A binder for this site on Enterococcus thermonuclease faces a mixed chemical problem: acidic and basic side chains crowd together across strands and loops, interspersed with tyrosines and valines. Covering such a surface means displacing water from charged groups and offering them something in return.

Target sequence: MKKNKKYAKQFMLWLTLVVSMFLASCSNTTSEKQPSHNDKQQVTLVKNVDGDTSDFSVNGKTKRVRYLLIDTPESVKPNTPIQPYGKEASDRTKEILTNASKIEIEKEHGNEEDKYGRSLAFIFADGQLVQKILVEEGLARVAYTNRTKSNYLNELNEAQEQAKQKKIGIWSLEGYVTPKGFRE

Starting minibinder, 94 residues: MTRLQRKFIPFLRRLRRDLRAGRLSLDEFAAELSAFYKEALATVRPDEAEMNYAITRFLDELARIYEGDYEDLTDEEIRRRLIAAISRLLRQVS

Folding the sequences together gives this model.
Amino acid sequence: MKKNKKYAKQFMLWLTLVVSMFLASCSNTTSEKQPSHNDKQQVTLVKNVDGDTSDFSVNGKTKRVRYLLIDTPESVKPNTPIQPYGKEASDRTKEILTNASKIEIEKEHGNEEDKYGRSLAFIFADGQLVQKILVEEGLARVAYTNRTKSNYLNELNEAQEQAKQKKIGIWSLEGYVTPKGFRE
Amino acid sequence: MTRLQRKFIPFLRRLRRDLRAGRLSLDEFAAELSAFYKEALATVRPDEAEMNYAITRFLDELARIYEGDYEDLTDEEIRRRLIAAISRLLRQVS
């Protein structure tokens, strides 16, 4: 089965034609609204698994949650090299969560599980997006963004650009972060 | 061997064999792994910590192969990388 990338170019050309029509209809009548992502659910930490994966108790049941929109280096393996910053990311995630008075998860509608059935969520510690803290500190890369419609993506991209420009954490190692993950 | 190892290792060996033989599509692979994950792998068990870390890394590796931010891989390339990822995990847990 072939990818139909050519239709994306034709769609973009079509969009330029449509933009001229919108100028005729502009007035002070429309406010731009985005759906609220206020489906936060309070949870408790059961176990930190990795920098981007934790086990939480959700309504009395333990669920493994993979953090939306980020990827951290691998933290621990017996008999294999540890990826740079993998332990740091895991320890930092554990520190943030264990120090929080309140932990919440927020699901993204239409993006609640990955293809392999892993539960996906945004994680908040005392109201702060944990993904953003990790990205700001150069402990995570922004990743897996092709299905998201979340406004958090903009915040994460901005945080990543700042970390890259300052060469913080994973960005301090030339060639370490790639579009495919972390180099060995 | 833990209970999880006794179930997961034969399952992975079968998936790898069927991927190599062309008997298993990429969508069928994902569906079978998802079904196994939801039944057997989603529950945390304290005595399975080493296996638990191996599975977490494996799923992250699969996500980078299949759901990564690059879309130019052919199905043949994805299949080869999935087989390699399964093989690496089997070496770790067998």

All structures and binding outcomes here are computed estimates, and none has been measured. Each round makes swaps in the template, the best binder so far, and is compared with it.

Round 1 makes Ser34→Thr in helix 2, where the serine rests against target Tyr116. The variant ranks worse, and its placement on the target is uncertain. Threonine keeps the hydroxyl, so its extra methyl may crowd the contact or suit the helix poorly.

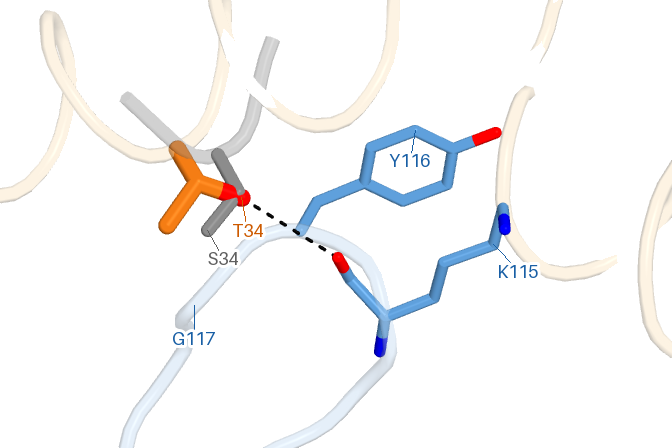
Ser34→Thr near target Lys115, Tyr116 and Gly117, with the old side chain gray, the new one orange and target residues blue. The close-ups each come from a single predicted structure, whose polar contacts are dashed; only those that persist from model to model count as bonds in the text.

Round 2 combines Ala30→Met + Tyr53→His + Glu67→Leu. The alanine touches target Lys115 and Tyr116, the tyrosine meets target Val49, and the glutamate hydrogen-bonds to the target Lys115 backbone. Predicted affinity falls sharply. No reliable pose emerges, and crowding at position 30 cannot be separated from other possible causes, such as the lost hydrogen bond.

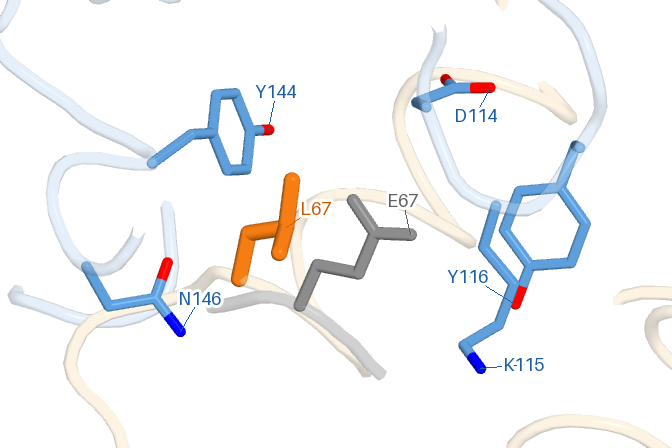
Glu67→Leu, overlaid on the template's pose, near target Asp114, Lys115 and Tyr144.

Round 3 tries Ser34→Trp + Glu50→Tyr + Leu59→Trp. The serine and the helix 3 leucine both contact target Tyr116, the leucine also meets target Arg118, and the glutamate has no steady partner. This design ranks far worse and cannot be placed with confidence. Two indole rings may be more than the space around Tyr116 can hold.

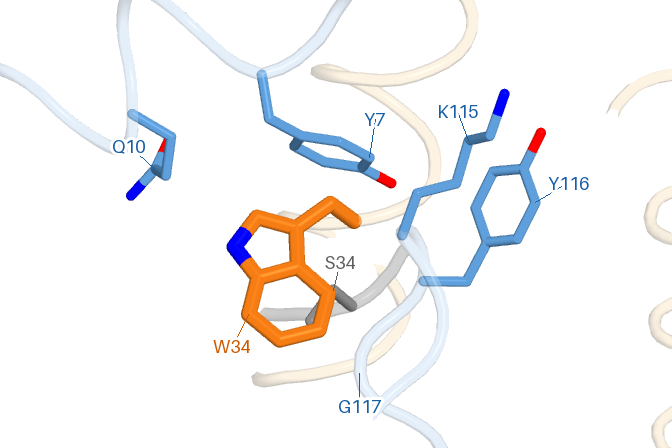
Ser34→Trp beside target Lys115, Tyr116 and Gly117.

In round 4, Tyr37→Glu replaces a helix 2 ring lying against target Gly117 and Arg118. The swap is expected to reduce affinity. The new geometry is unresolved, but a carboxylate apparently cannot replace a broad aromatic face, even near an arginine.

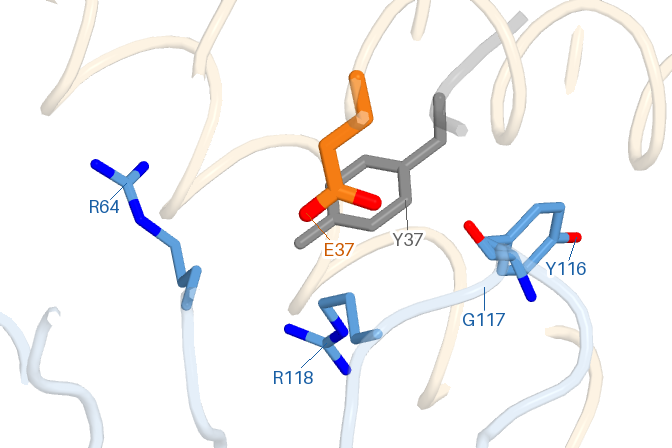
Tyr37→Glu with target Arg64, Gly117 and Arg118.

Round 5 makes Leu59→Ala, at the leucine touching target Tyr116 and Arg118. The variant is predicted to bind more weakly, with no dependable pose. Alanine suits helices, so lost nonpolar packing is the likelier cause.

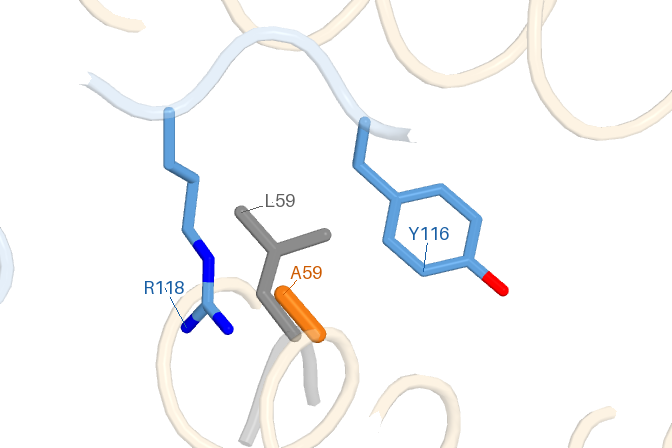
Leu59→Ala facing target Tyr116 and Arg118.

Round 6 alters helix 2 with Phe29→Gly + Ser34→Leu + Lys38→Asn. The first two residues contact target Tyr116, while the lysine forms a salt bridge with target Glu113. Predicted affinity falls steeply, and the arrangement of the complex is unclear. A missing ring, a flexible glycine, added bulk and a lost charge pair could each contribute.

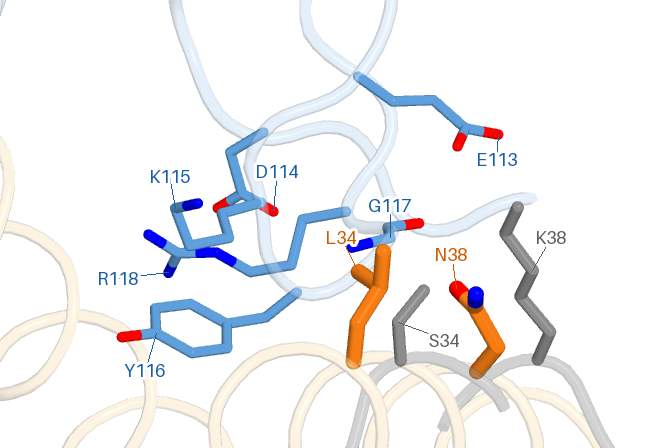
Ser34→Leu + Lys38→Asn, overlaid on the template's pose, near target Glu113, Tyr116 and Gly117.

Round 7 pairs Asn52→Gln + Arg57→Asp in helix 3. The asparagine hydrogen-bonds to target Arg64, and the arginine lies against target Glu74. The ranking is essentially unchanged. The glutamine only grazes Arg64, while the aspartate pairs with target Lys77 but sits near the like charge of Glu74, so gains and losses may cancel. Neither swap is kept.

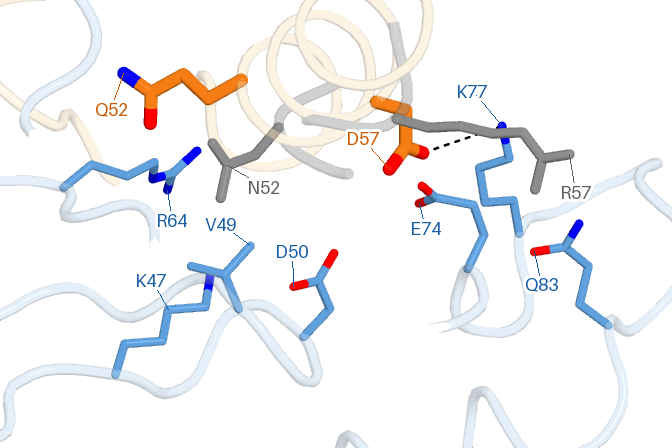
Asn52→Gln + Arg57→Asp with target Arg64, Glu74 and Lys77.

Round 8 tests Lys38→Asn + Asp60→Lys. The lysine pairs with target Glu113; the aspartate bridges target Arg66 and Arg118, close to target Asp50, Asp52, Asp71 and Glu74. The variant ranks far worse and finds no convincing pose. Both swaps remove salt bridges, which the nearby acids apparently cannot repay by attracting the new lysine.

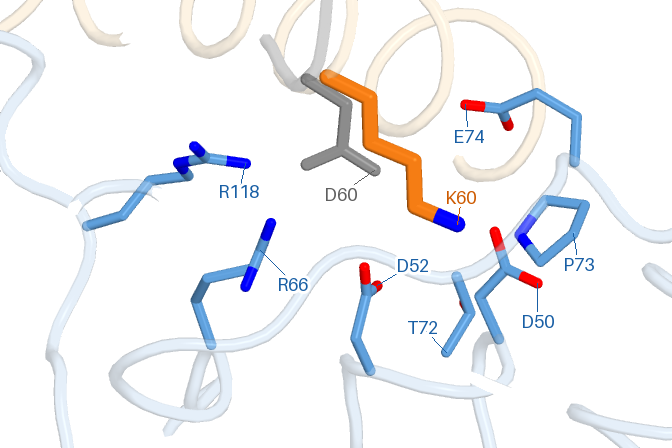
Asp60→Lys, overlaid on the template's pose, among target Asp50, Asp52, Arg66, Glu74 and Arg118.

Round 9 brings Tyr37→Asp + Leu62→Ile. The tyrosine covers target Gly117 and Arg118, and the leucine touches target Tyr116. Together the swaps are expected to reduce affinity greatly. The new contacts are uncertain. An acid again seems a poor substitute for the ring, though the branched isoleucine may share the blame.

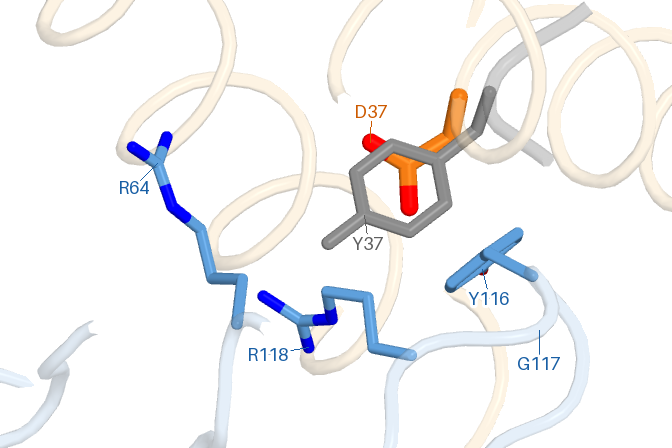
Tyr37→Asp near target Arg64, Gly117 and Arg118.

Round 10 applies Tyr53→Asp + Thr56→Asp in helix 3. Both old residues touch target Val49, and the threonine also meets target Thr53 and hydrogen-bonds to target Arg64. Predicted affinity rises sharply, and this variant replaces the start as the template. The pose shifts: binder Asp53 forms salt bridges with target Lys47 and Arg64, and binder Asp56 with target Arg118, while binder Asp27 loses its bridge to target Lys115. Matching acids to this basic patch probably explains the gain, although neither swap is tested alone.

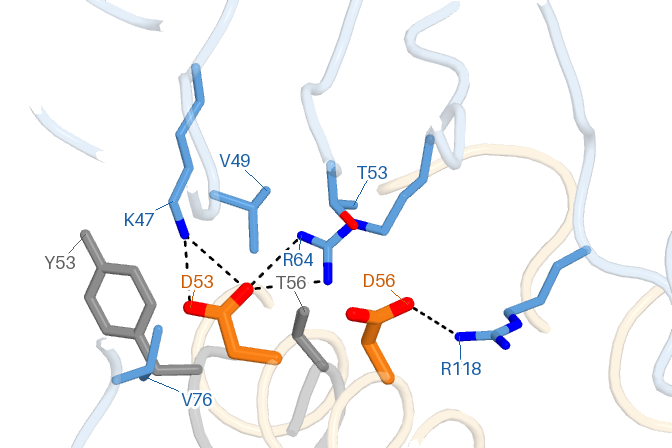
Tyr53→Asp + Thr56→Asp with target Lys47, Val49, Arg64 and Arg118.

Round 11 makes Leu62→Met + Tyr70→Arg. The leucine contacts target Tyr116, while the loop tyrosine has no steady partner in this template. Predicted affinity holds about level, and the template stays. Methionine keeps the Tyr116 contact and arginine finds no lasting one, suggesting that position 62 tolerates another flexible nonpolar chain.

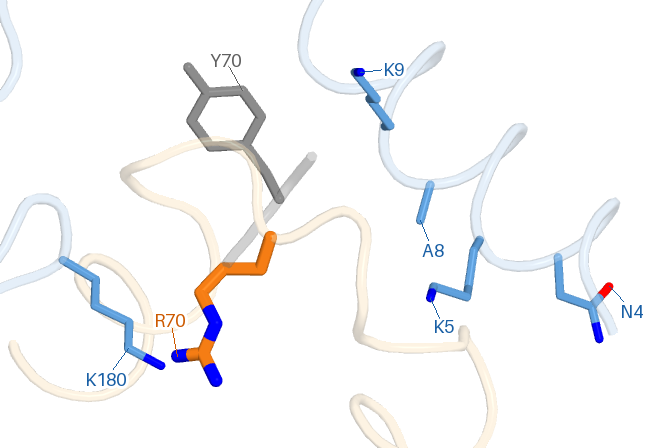
Tyr70→Arg with target Lys5, Lys9 and Lys180.

Round 12 tries Ile78→Thr at a helix 4 position with no consistent target contact. It ranks about the same and is not retained. The threonine is equally unengaged, which probably explains the indifference.

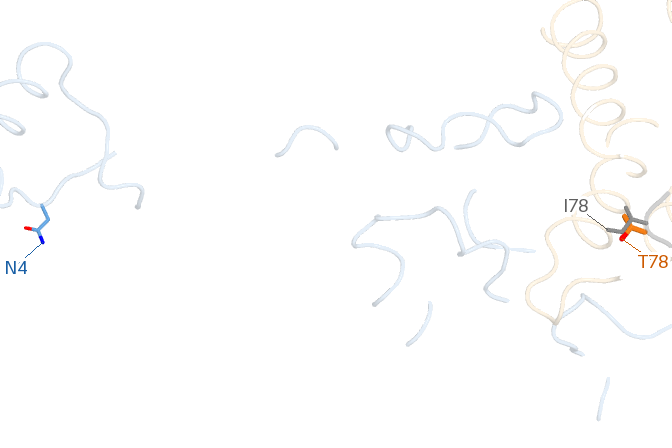
Ile78→Thr with target Asn4.

In round 13, Asn52→Leu changes a residue whose backbone hydrogen-bonds to target Arg64. The variant is predicted to bind more tightly and becomes the template. Binder Leu52 and Leu41 now lie against that arginine, and binder Phe29 regains contact with target Tyr116, though binder Val44 leaves target Thr62. Arginine offers a hydrocarbon stem as well as a charge, and leucine plausibly exploits it.

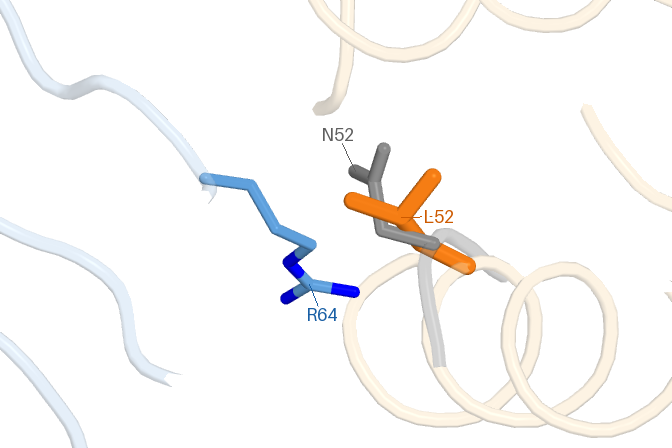
Asn52→Leu beside target Arg64.

Round 14 combines Ala30→Met + Arg57→His + Leu59→Glu. The alanine touches target Tyr116, the arginine meets target Glu74 near Lys77, and the leucine contacts target Tyr116 and Arg118. The design ranks far worse, with no trustworthy pose. Losing the leucine was already costly in round 5, and Met30 also appeared in round 2, but the individual effects remain unknown.

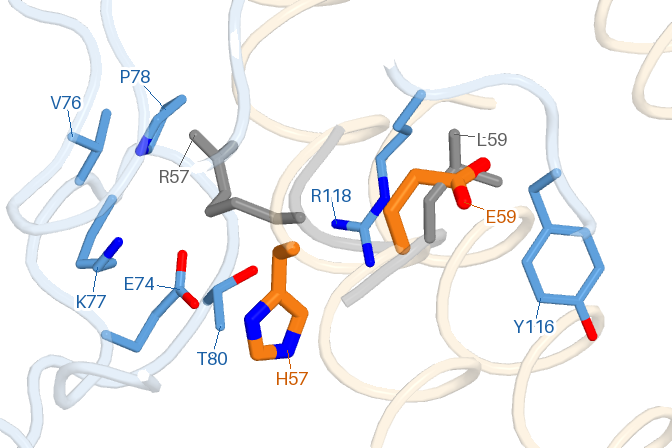
Arg57→His + Leu59→Glu, overlaid on the template's pose, near target Glu74, Lys77, Tyr116 and Arg118.

Round 15 tests Leu33→Met + Tyr66→Asp + Glu67→Met. The leucine touches target Tyr116 and the tyrosine target Lys115. In this template the glutamate pairs with target Arg141 and also contacts target Ala143, Tyr144 and Lys180. The set is expected to enhance affinity, and all three swaps enter the template. Binder Met33 keeps the Tyr116 contact, while binder Asp66 forms a salt bridge with Lys115 and a hydrogen bond to Tyr116. Binder Met67 spreads across target Asp114, Lys115, Tyr116 and Tyr144. Fuller enclosure of the Tyr116 loop is a likely reason, with no single swap isolated.

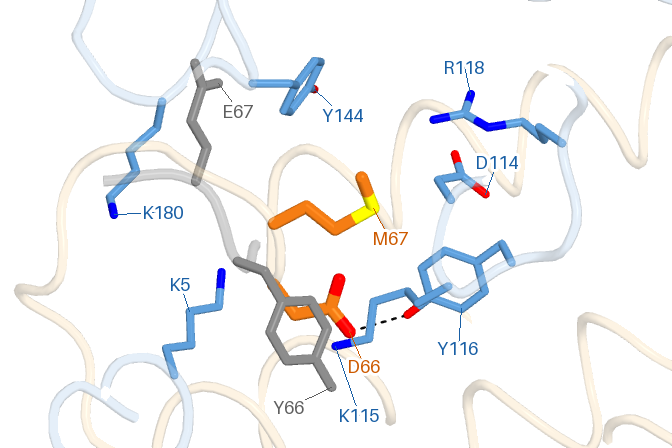
Tyr66→Asp + Glu67→Met with target Asp114, Lys115, Tyr116 and Tyr144.

Round 16 makes Asp60→Leu, where the aspartate bridges target Arg66 and Arg118 amid several target acids. Predicted affinity falls steeply, and the swap is dropped. Leucine only brushes those arginines, and binder Leu41 and Leu52 lose contact with target Arg64. The salt bridges appear to outweigh repulsion from the neighbouring acids, consistent with round 8.

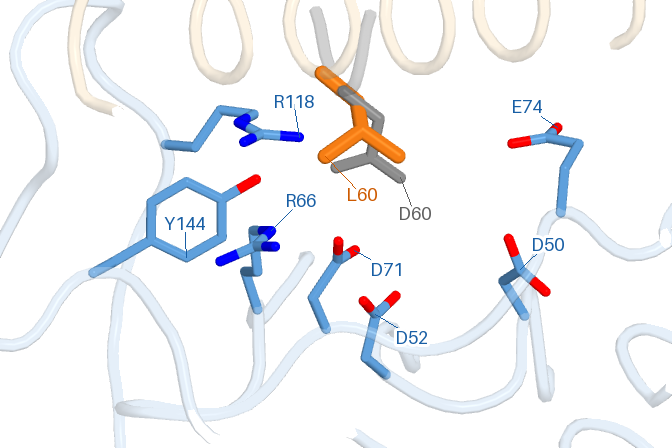
Asp60→Leu among target Asp52, Arg66, Glu74 and Arg118.

The best design overall is the round 15 template, carrying Leu33→Met + Asn52→Leu + Tyr53→Asp + Thr56→Asp + Tyr66→Asp + Glu67→Met. It ranks far better than the start, and its interface is predicted with confidence.

Final sequence: MTRLQRKFIPFLRRLRRDLRAGRLSLDEFAAEMSAFYKEALATVRPDEAEMLDAIDRFLDELARIDMGDYEDLTDEEIRRRLIAAISRLLRQVS

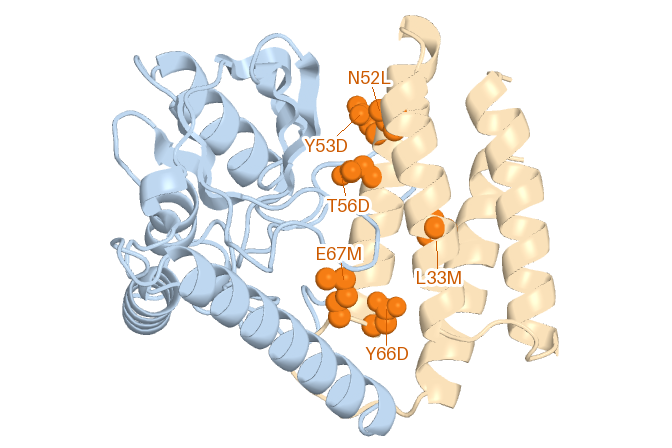
The whole final complex, with the target pale blue, the binder pale orange and side chains that differ from the start as orange spheres.

The predictions favor a binder that surrounds target Tyr116 with nonpolar side chains, here Phe29, Met33, Leu59, Leu62 and Met67, with small residues at positions 30 and 34. They also favor an aromatic ring at binder position 37 against target Gly117 and Arg118, and leucine at 52 against target Arg64.

Around that core, they favor acids facing the target's bases: binder Asp60 for target Arg66 and Arg118, binder Asp53 for target Lys47 and Arg64, and binder Asp66 for target Lys115. Binder Asp56 arrives with Asp53 but has no steady contact in the final model, so its role is less certain. Binder Lys38 and Arg64 supply the opposite charge, the first to target Glu113 and the second to target Asp71 and Glu74. The predictions argue against enlarging position 34, trimming Leu59, exchanging Tyr37 for an acid and, most strongly among the single swaps, giving up the carboxylate at position 60.